# Variants of a minibinder against the Aeromonas hydrophila Smg homolog

The starting design is a 64-residue, three-helix minibinder that lays its third helix across a largely helical surface of the protein Smg homolog from Aeromonas hydrophila subsp. hydrophila.

Target sequence: MFDVLMYLFETYIHSDADVMVEQNELTDELSRAGFDKDEIEKALNWLERLANLHDSEREVYVAASAQGSMRIYAPQELARLSTECRGFLLFLEQAQVLNAETREICIERLLELDKPDIELDDLKWVVMMVLFNVPGSENAYQQMEELVFDESDGVIH

Starting design: DEEFYRFIAEVASKMPPGDKRKLLELLRPLQAAEGDPKEMLRLNIAILIHMIIVYIRRMREKRQ

In silico complex, binder last:
């Protein structure tokens, strides 16, 4: 399914047609590109779960954490999330771009990517999209945008 | 809701003109689709795809 997502991203970059808005036409486009039905369905379901994040207000169980605590990762999470990715997630939480709730949503979305080795750029766009969709995360989205693109500041010691 | 549209307008203001135009074109039918959850979801997915593309492009251009 990750290859389907990348195809969609590349196709939309160069398309000016709103035909990609139609789900049936989107499925036909992906089938013509050579993706099988299962890969297409997984990719669309992943996007659907991302689009429905405003329902996440219902229940994200968040364990109480002490100030400055690091998240403890399970073995299956460690296998998918590199030290660099985990360090970036910690940085975002320390900068208050992520809280425990949005951190867990990001990890869940990342682990459901059908990609064996999650790259830092994958982490960045997933975090941006989680914050874009979670109600009340508008300030965090803008902070994330500044952190990623504000390299000329030089204020951080 | 209207808070969401204000947020999107602010996000769109930081985009190159072509990307902004495409985002606004996706928002127009979204407003008309109220009361149709399936159409709303489809349009929200298209908006997500656009946002991801714009963001990835911006990350690549940052190398300059």

On binder helix 3, Ile49, Ile52, Ile53 and Ile56 surround target Phe9, while Arg58 and Arg60 form salt bridges with target Glu145 and Glu10. Helix 1 covers target Phe132 and Tyr141, and helix 2 reaches target Tyr12 and Ser15.

Nothing here is measured in a laboratory: the structures and the effects of mutations are all computed predictions. Each step mutates the parent sequence, the best binder so far, and is compared with it.

Step 1. R42E+I56F decreases predicted affinity. In the parent's helix 3, Arg42 lies against target Glu22 and Ile56 against target Phe9. Charge repulsion or added bulk could be responsible, but the variant cannot be placed reliably. The parent sequence stays.

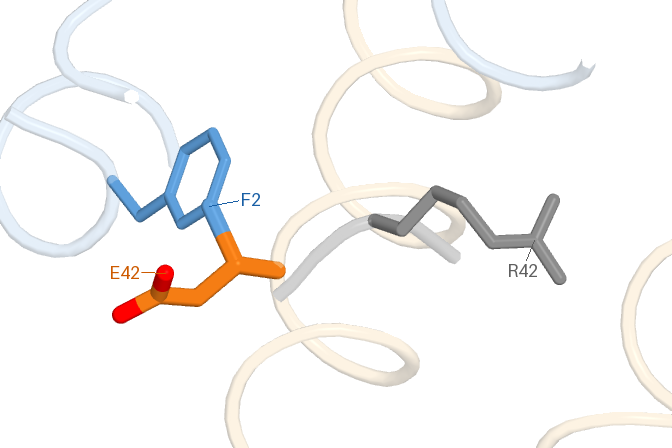
R42E near target Phe2, with the parent overlaid on the new pose; close-ups show old side chains in gray, new ones in orange and target residues in blue. Only one of the repeated predictions is pictured each time, with dashes for its possible hydrogen bonds; a bond that most other predictions lack is treated as absent in the text.

Step 2. With N44I+I49F, predicted affinity decreases, and the pair is dropped. Binder Asn44 only grazes target Ala51, whereas binder Ile49 sits among target Phe9, Tyr12 and Leu47. A ring may crowd that site, although the new pose is uncertain.

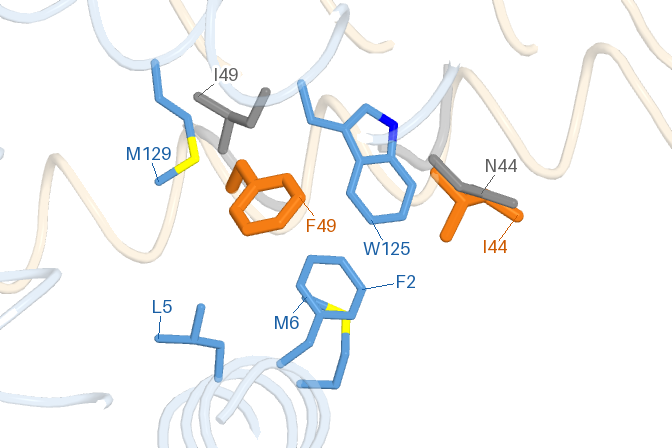
Overlay of N44I+I49F, with target Phe2, Leu5, Met6, Trp125 and Met129.

Step 3. I8W+K22M+I45L decreases predicted affinity and is set aside. Originally, binder Ile8 meets target Phe132, and binder Ile45 meets target Leu47 and Glu48. Methionine cannot reproduce the hydrogen bond from binder Lys22 to the target Ser15 backbone, but with every helix changed and no dependable pose, the cause is unresolved.

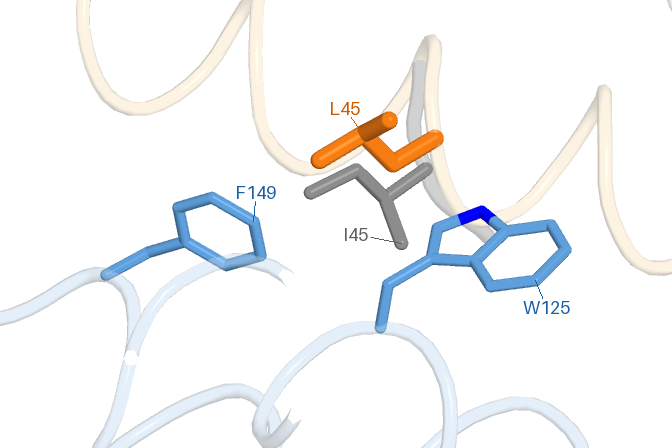
Overlay of I45L, with target Trp125 and Phe149.

Step 4. Predicted affinity decreases with R42E+I53A+I56K, so the parent sequence stands. Both isoleucines cover target Phe9. Lysine plausibly suits that nonpolar surface poorly, and the new glutamate may repel target Glu22, though the variant's placement is unclear.

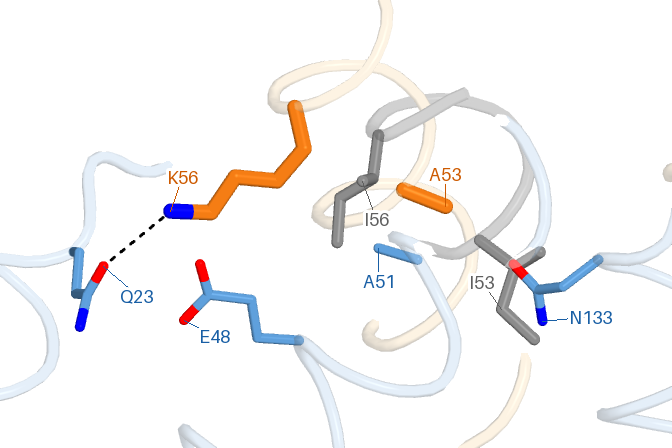
Overlay of I53A+I56K, with target Gln23, Glu48, Ala51 and Asn133.

Step 5. K14H+R42E brings a decrease in predicted affinity and is not kept. Binder Lys14, on helix 1, pairs with target Glu145, so both mutations remove positive charge beside target acids. That may explain the loss, but no reliable pose confirms it.

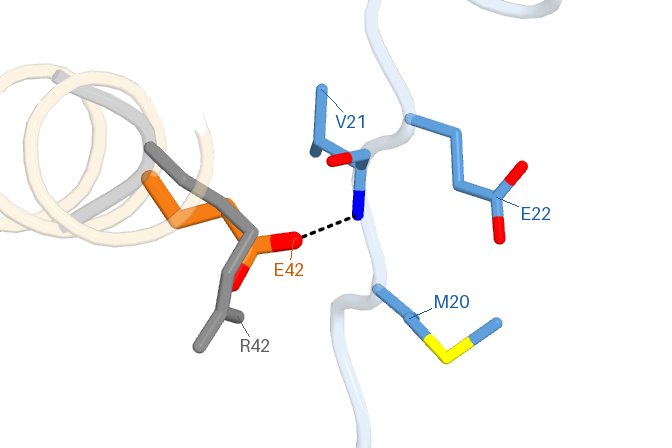
Overlay of R42E, with target Met20, Val21 and Glu22.

Step 6. R58H+K62R decreases predicted affinity, leaving the parent sequence unchanged. Near the end of helix 3, Arg58 pairs with target Glu145, and binder Lys62 hydrogen-bonds to the target Val148 backbone. Shorter, mostly neutral histidine probably cannot sustain the salt bridge; the new contacts are uncertain.

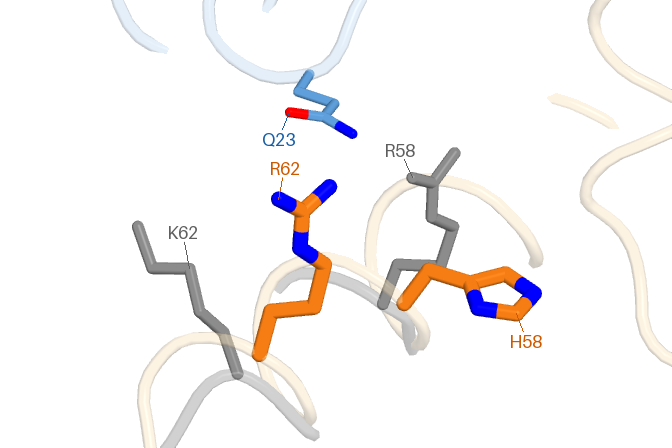
Overlay of R58H+K62R, with target Gln23.

Step 7. L48D+I53A greatly increases predicted affinity and becomes the parent sequence. Midway along helix 3, Leu48 touches target Leu50 and Ala51; its replacement touches target Leu50 and Met129 and hydrogen-bonds to target Asn133. Binder Ala53 keeps contact with target Tyr12 and Ile13 but leaves target Phe9. The polar bond and reduced bulk may seat the helix better, though their contributions cannot be separated.

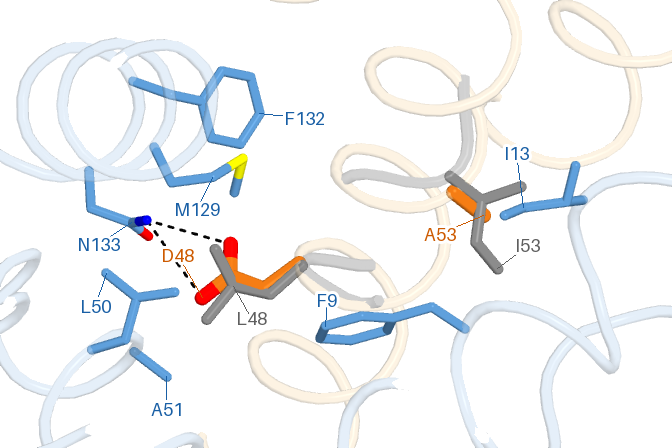
L48D+I53A, with target Phe9, Ile13, Leu50, Met129 and Asn133.

Step 8. With I8V+I56L, predicted affinity increases slightly, and both mutations carry forward. Binder Val8 still meets target Phe132, now joined by binder Phe4. Binder Leu56 retains target Phe9 and Ile13 but loses target Met6 and Trp125. These small hydrophobic adjustments do not clearly explain the gain.

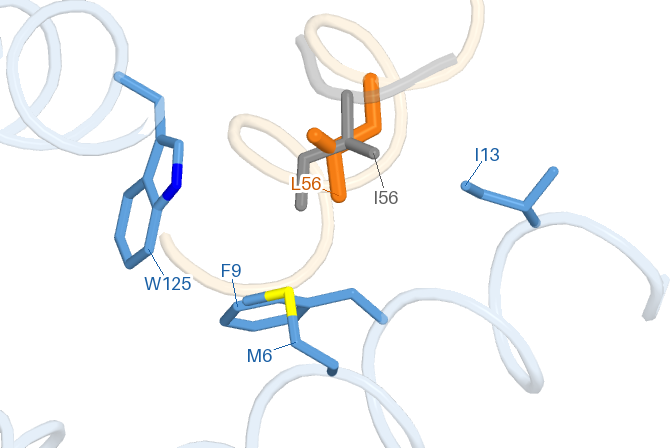
I56L, with target Met6, Phe9, Ile13 and Trp125.

Step 9. D48M+Y55F decreases predicted affinity and is discarded. Binder Met48 rests against target Leu47, Leu50 and Ala51 but forfeits the hydrogen bond to target Asn133. Binder Phe55 keeps the tyrosine's neighbors, including target Trp125 and Phe149. This suggests a polar preference at position 48, without excluding a role for the tyrosine hydroxyl.

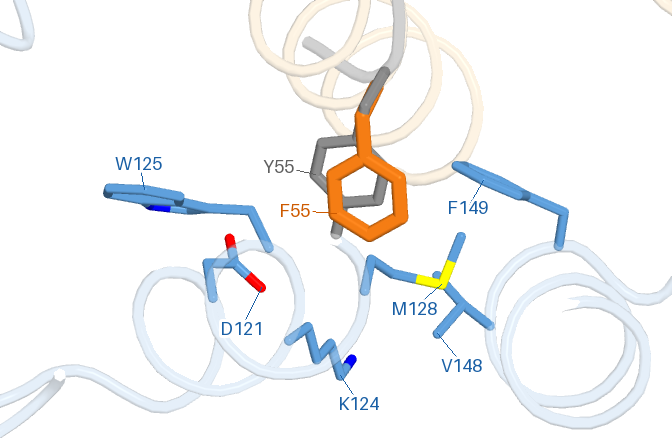
Y55F, with target Lys124, Trp125, Met128, Val148 and Phe149.

Step 10. E39R+R42E+L56F increases predicted affinity, giving a new parent sequence. Binder position 39, previously without a steady partner, forms a salt bridge with target Glu22. Binder Glu42 sits near that same acid and loses arginine's hydrogen bond to the target Val21 backbone. Binder Phe56 extends leucine's contacts to target Met6 and Trp125. Because binder Glu42 and Phe56 also appear in step 1, their effect seems to depend on context, perhaps the compensating Arg39 or the mutations already adopted.

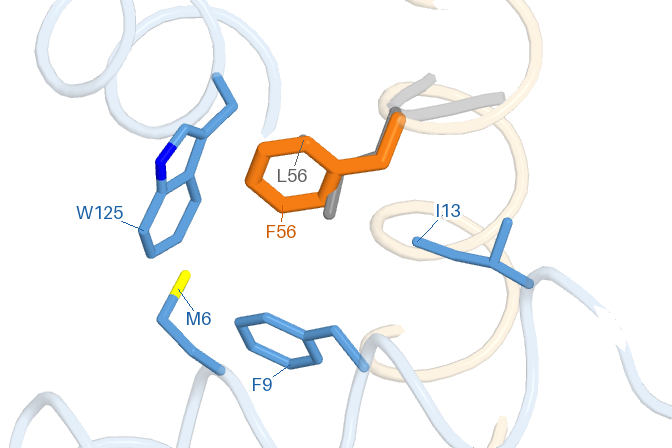
L56F, with target Met6, Phe9, Ile13 and Trp125.

Step 11. Predicted affinity decreases sharply with F4Q+D48A, which is rejected. The parent's Phe4 covers target His54 and Phe132, and alanine cannot replace the bond from binder Asp48 to target Asn133. Either loss could matter, and no trustworthy pose emerges.

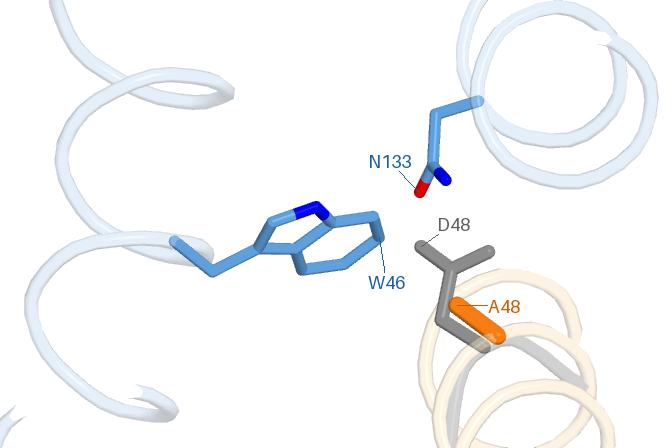
Overlay of D48A, with target Trp46 and Asn133.

Step 12. F4L+N44R leaves predicted affinity about the same, so the parent sequence remains. Binder Leu4 keeps target His54 but loses target Phe132, while binder Arg44 turns a marginal position into a hydrogen bond with target His54. That gain may be offset by the lost polar contacts of binder Lys22 and Arg39.

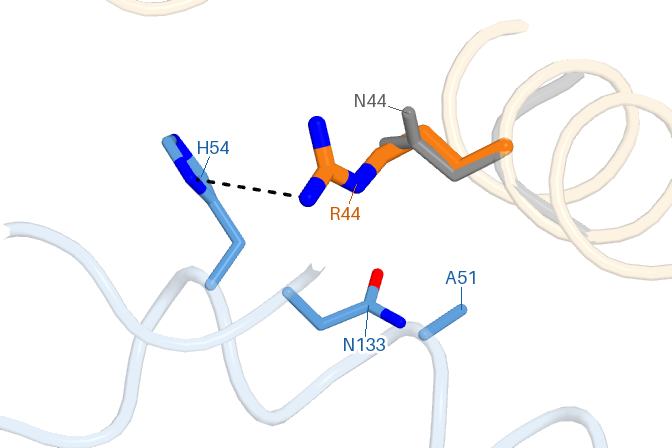
N44R, with target Ala51, His54 and Asn133.

Step 13. E10Q+M51D produces a large decrease in predicted affinity and is dropped. Binder position 10 only skims the target before and after. Binder Asp51 takes methionine's place against target Met129 and Phe132, where burying a charge is probably costly. Helix 1 also shifts, its Phe4 and Phe7 leaving target Phe132.

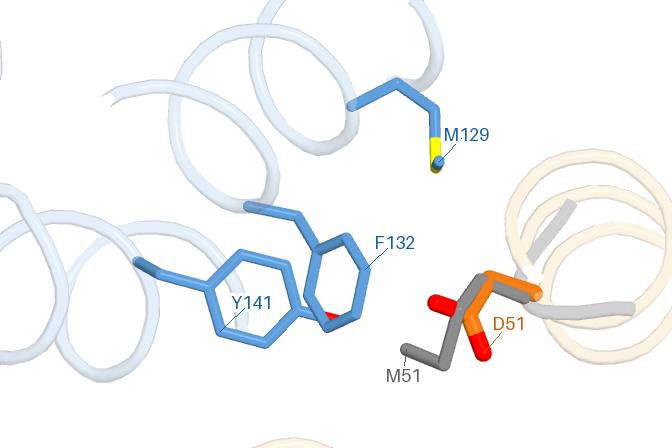
M51D, with target Met129, Phe132 and Tyr141.

Step 14. With F7R+L41R+Y55F, predicted affinity decreases greatly, and the parent sequence holds. Binder Arg7 and Arg41 form salt bridges with target Glu138 and Glu48, which their predecessors simply touch, and binder Phe55 sits much as tyrosine does. The new ion pairs apparently fail to offset the losses, which include binder Phe7's aromatic packing against target Phe132 and Tyr141.

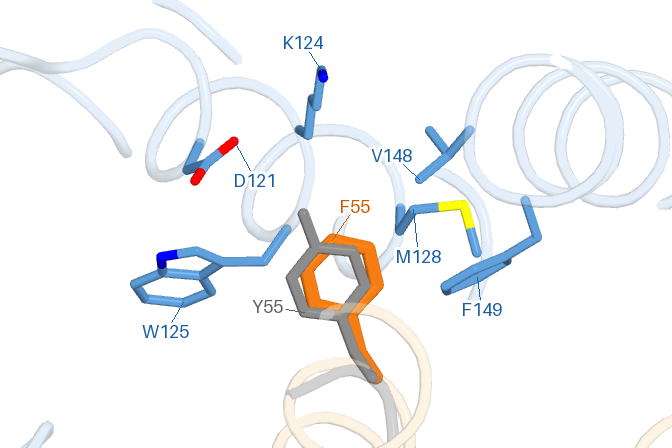
Y55F, with target Lys124, Trp125, Met128, Val148 and Phe149.

Step 15. Predicted affinity is essentially unchanged by I47M+M51V, which is not adopted. Both binder positions still meet target Phe132, and position 51 still meets target Met129. This patch seems to accept differently shaped nonpolar side chains.

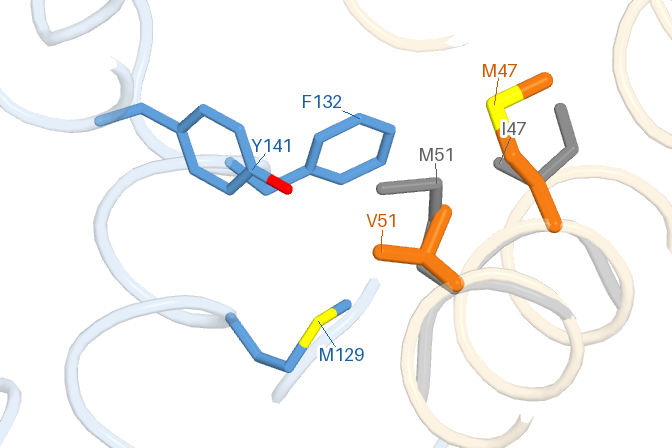
I47M+M51V, with target Met129, Phe132 and Tyr141.

Step 16. E25Y+I49Y+R58N strongly decreases predicted affinity and is set aside. Replacing Glu25 on binder helix 2 removes a like charge near target Asp18. However, tyrosine may overfill binder Ile49's hydrophobic site, and asparagine cannot make binder Arg58's salt bridges with target Glu145 and Glu151. The pose is too uncertain to distinguish these effects.

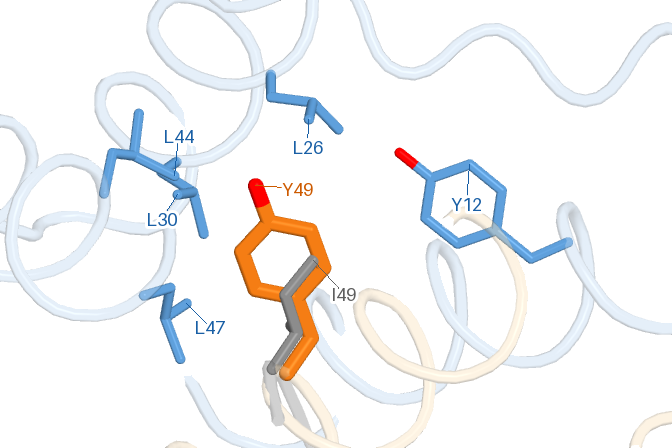
Overlay of I49Y, with target Tyr12, Leu26, Leu30, Leu44 and Leu47.

Step 17. H50F+M59L makes little difference to predicted affinity, and the parent sequence is retained. Binder Phe50 rests on target Val19, which histidine only brushes, and binder Leu59 preserves the contact with target Phe149. The added packing against the target loop brings no evident net benefit.

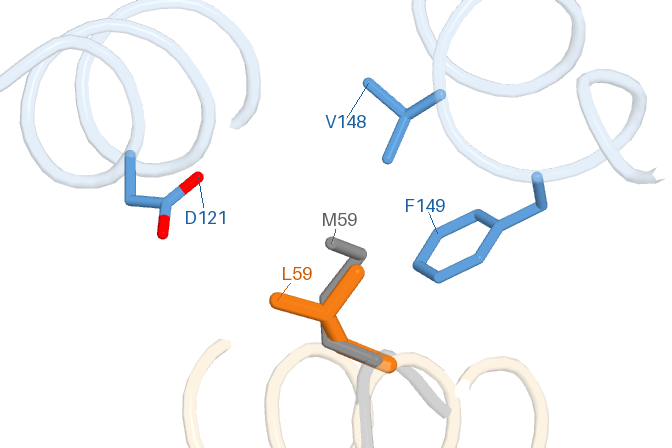
M59L, with target Asp121, Val148 and Phe149.

Step 18. N44L+H50V slightly decreases predicted affinity and is not carried forward. These formerly marginal binder positions now meet target His54 and Val19, respectively. Meanwhile, binder Lys22 loses its bonds to the target Asp16 and Ala17 backbone, and binder Arg39 loses its salt bridge, which may outweigh the new packing.

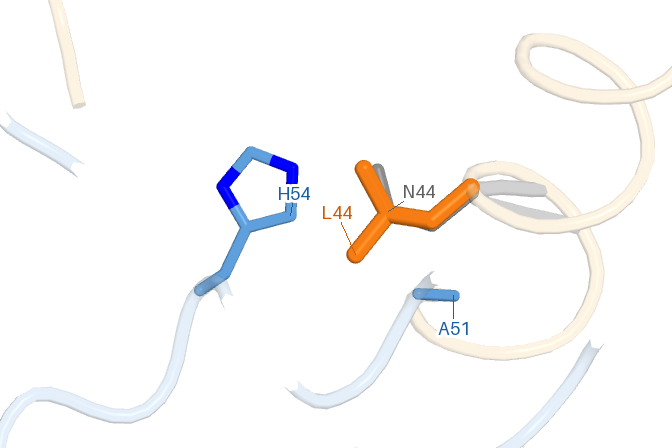
N44L, with target Ala51 and His54.

The best design comes from step 10. It carries I8V+E39R+R42E+L48D+I53A+I56F relative to the start, with much higher predicted affinity and a confidently modelled interface.

Final design: DEEFYRFVAEVASKMPPGDKRKLLELLRPLQAAEGDPKRMLELNIAIDIHMIAVYFRRMREKRQ

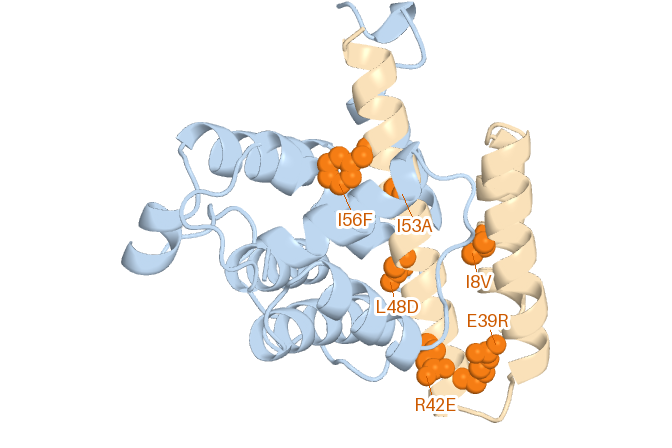
The final complex, with the target in pale blue, the binder in pale orange and side chains that differ from the start as orange spheres.

The predictions favor a binder whose helix 3 presents a hydrophobic face: Ile49, Ile52 and Phe56 around target Phe9, a small Ala53 beside them, and Tyr55 against target Trp125 and Phe149. Target Phe132 is best covered by nonpolar side chains at binder positions 4, 8, 47 and 51, together with aromatic Phe7. The favored polar anchors are binder Asp48 for target Asn133, binder Lys22 for the target loop backbone, and binder arginines at 39, 58 and 60 for the surrounding acids.

Since every mutation is tested in combination, single-position preferences remain inferences. Within that limit, the predictions favor avoiding charge at binder positions 7, 51 and 56, aromatic rings at 49, and replacement of Asp48, Tyr55 or Arg58.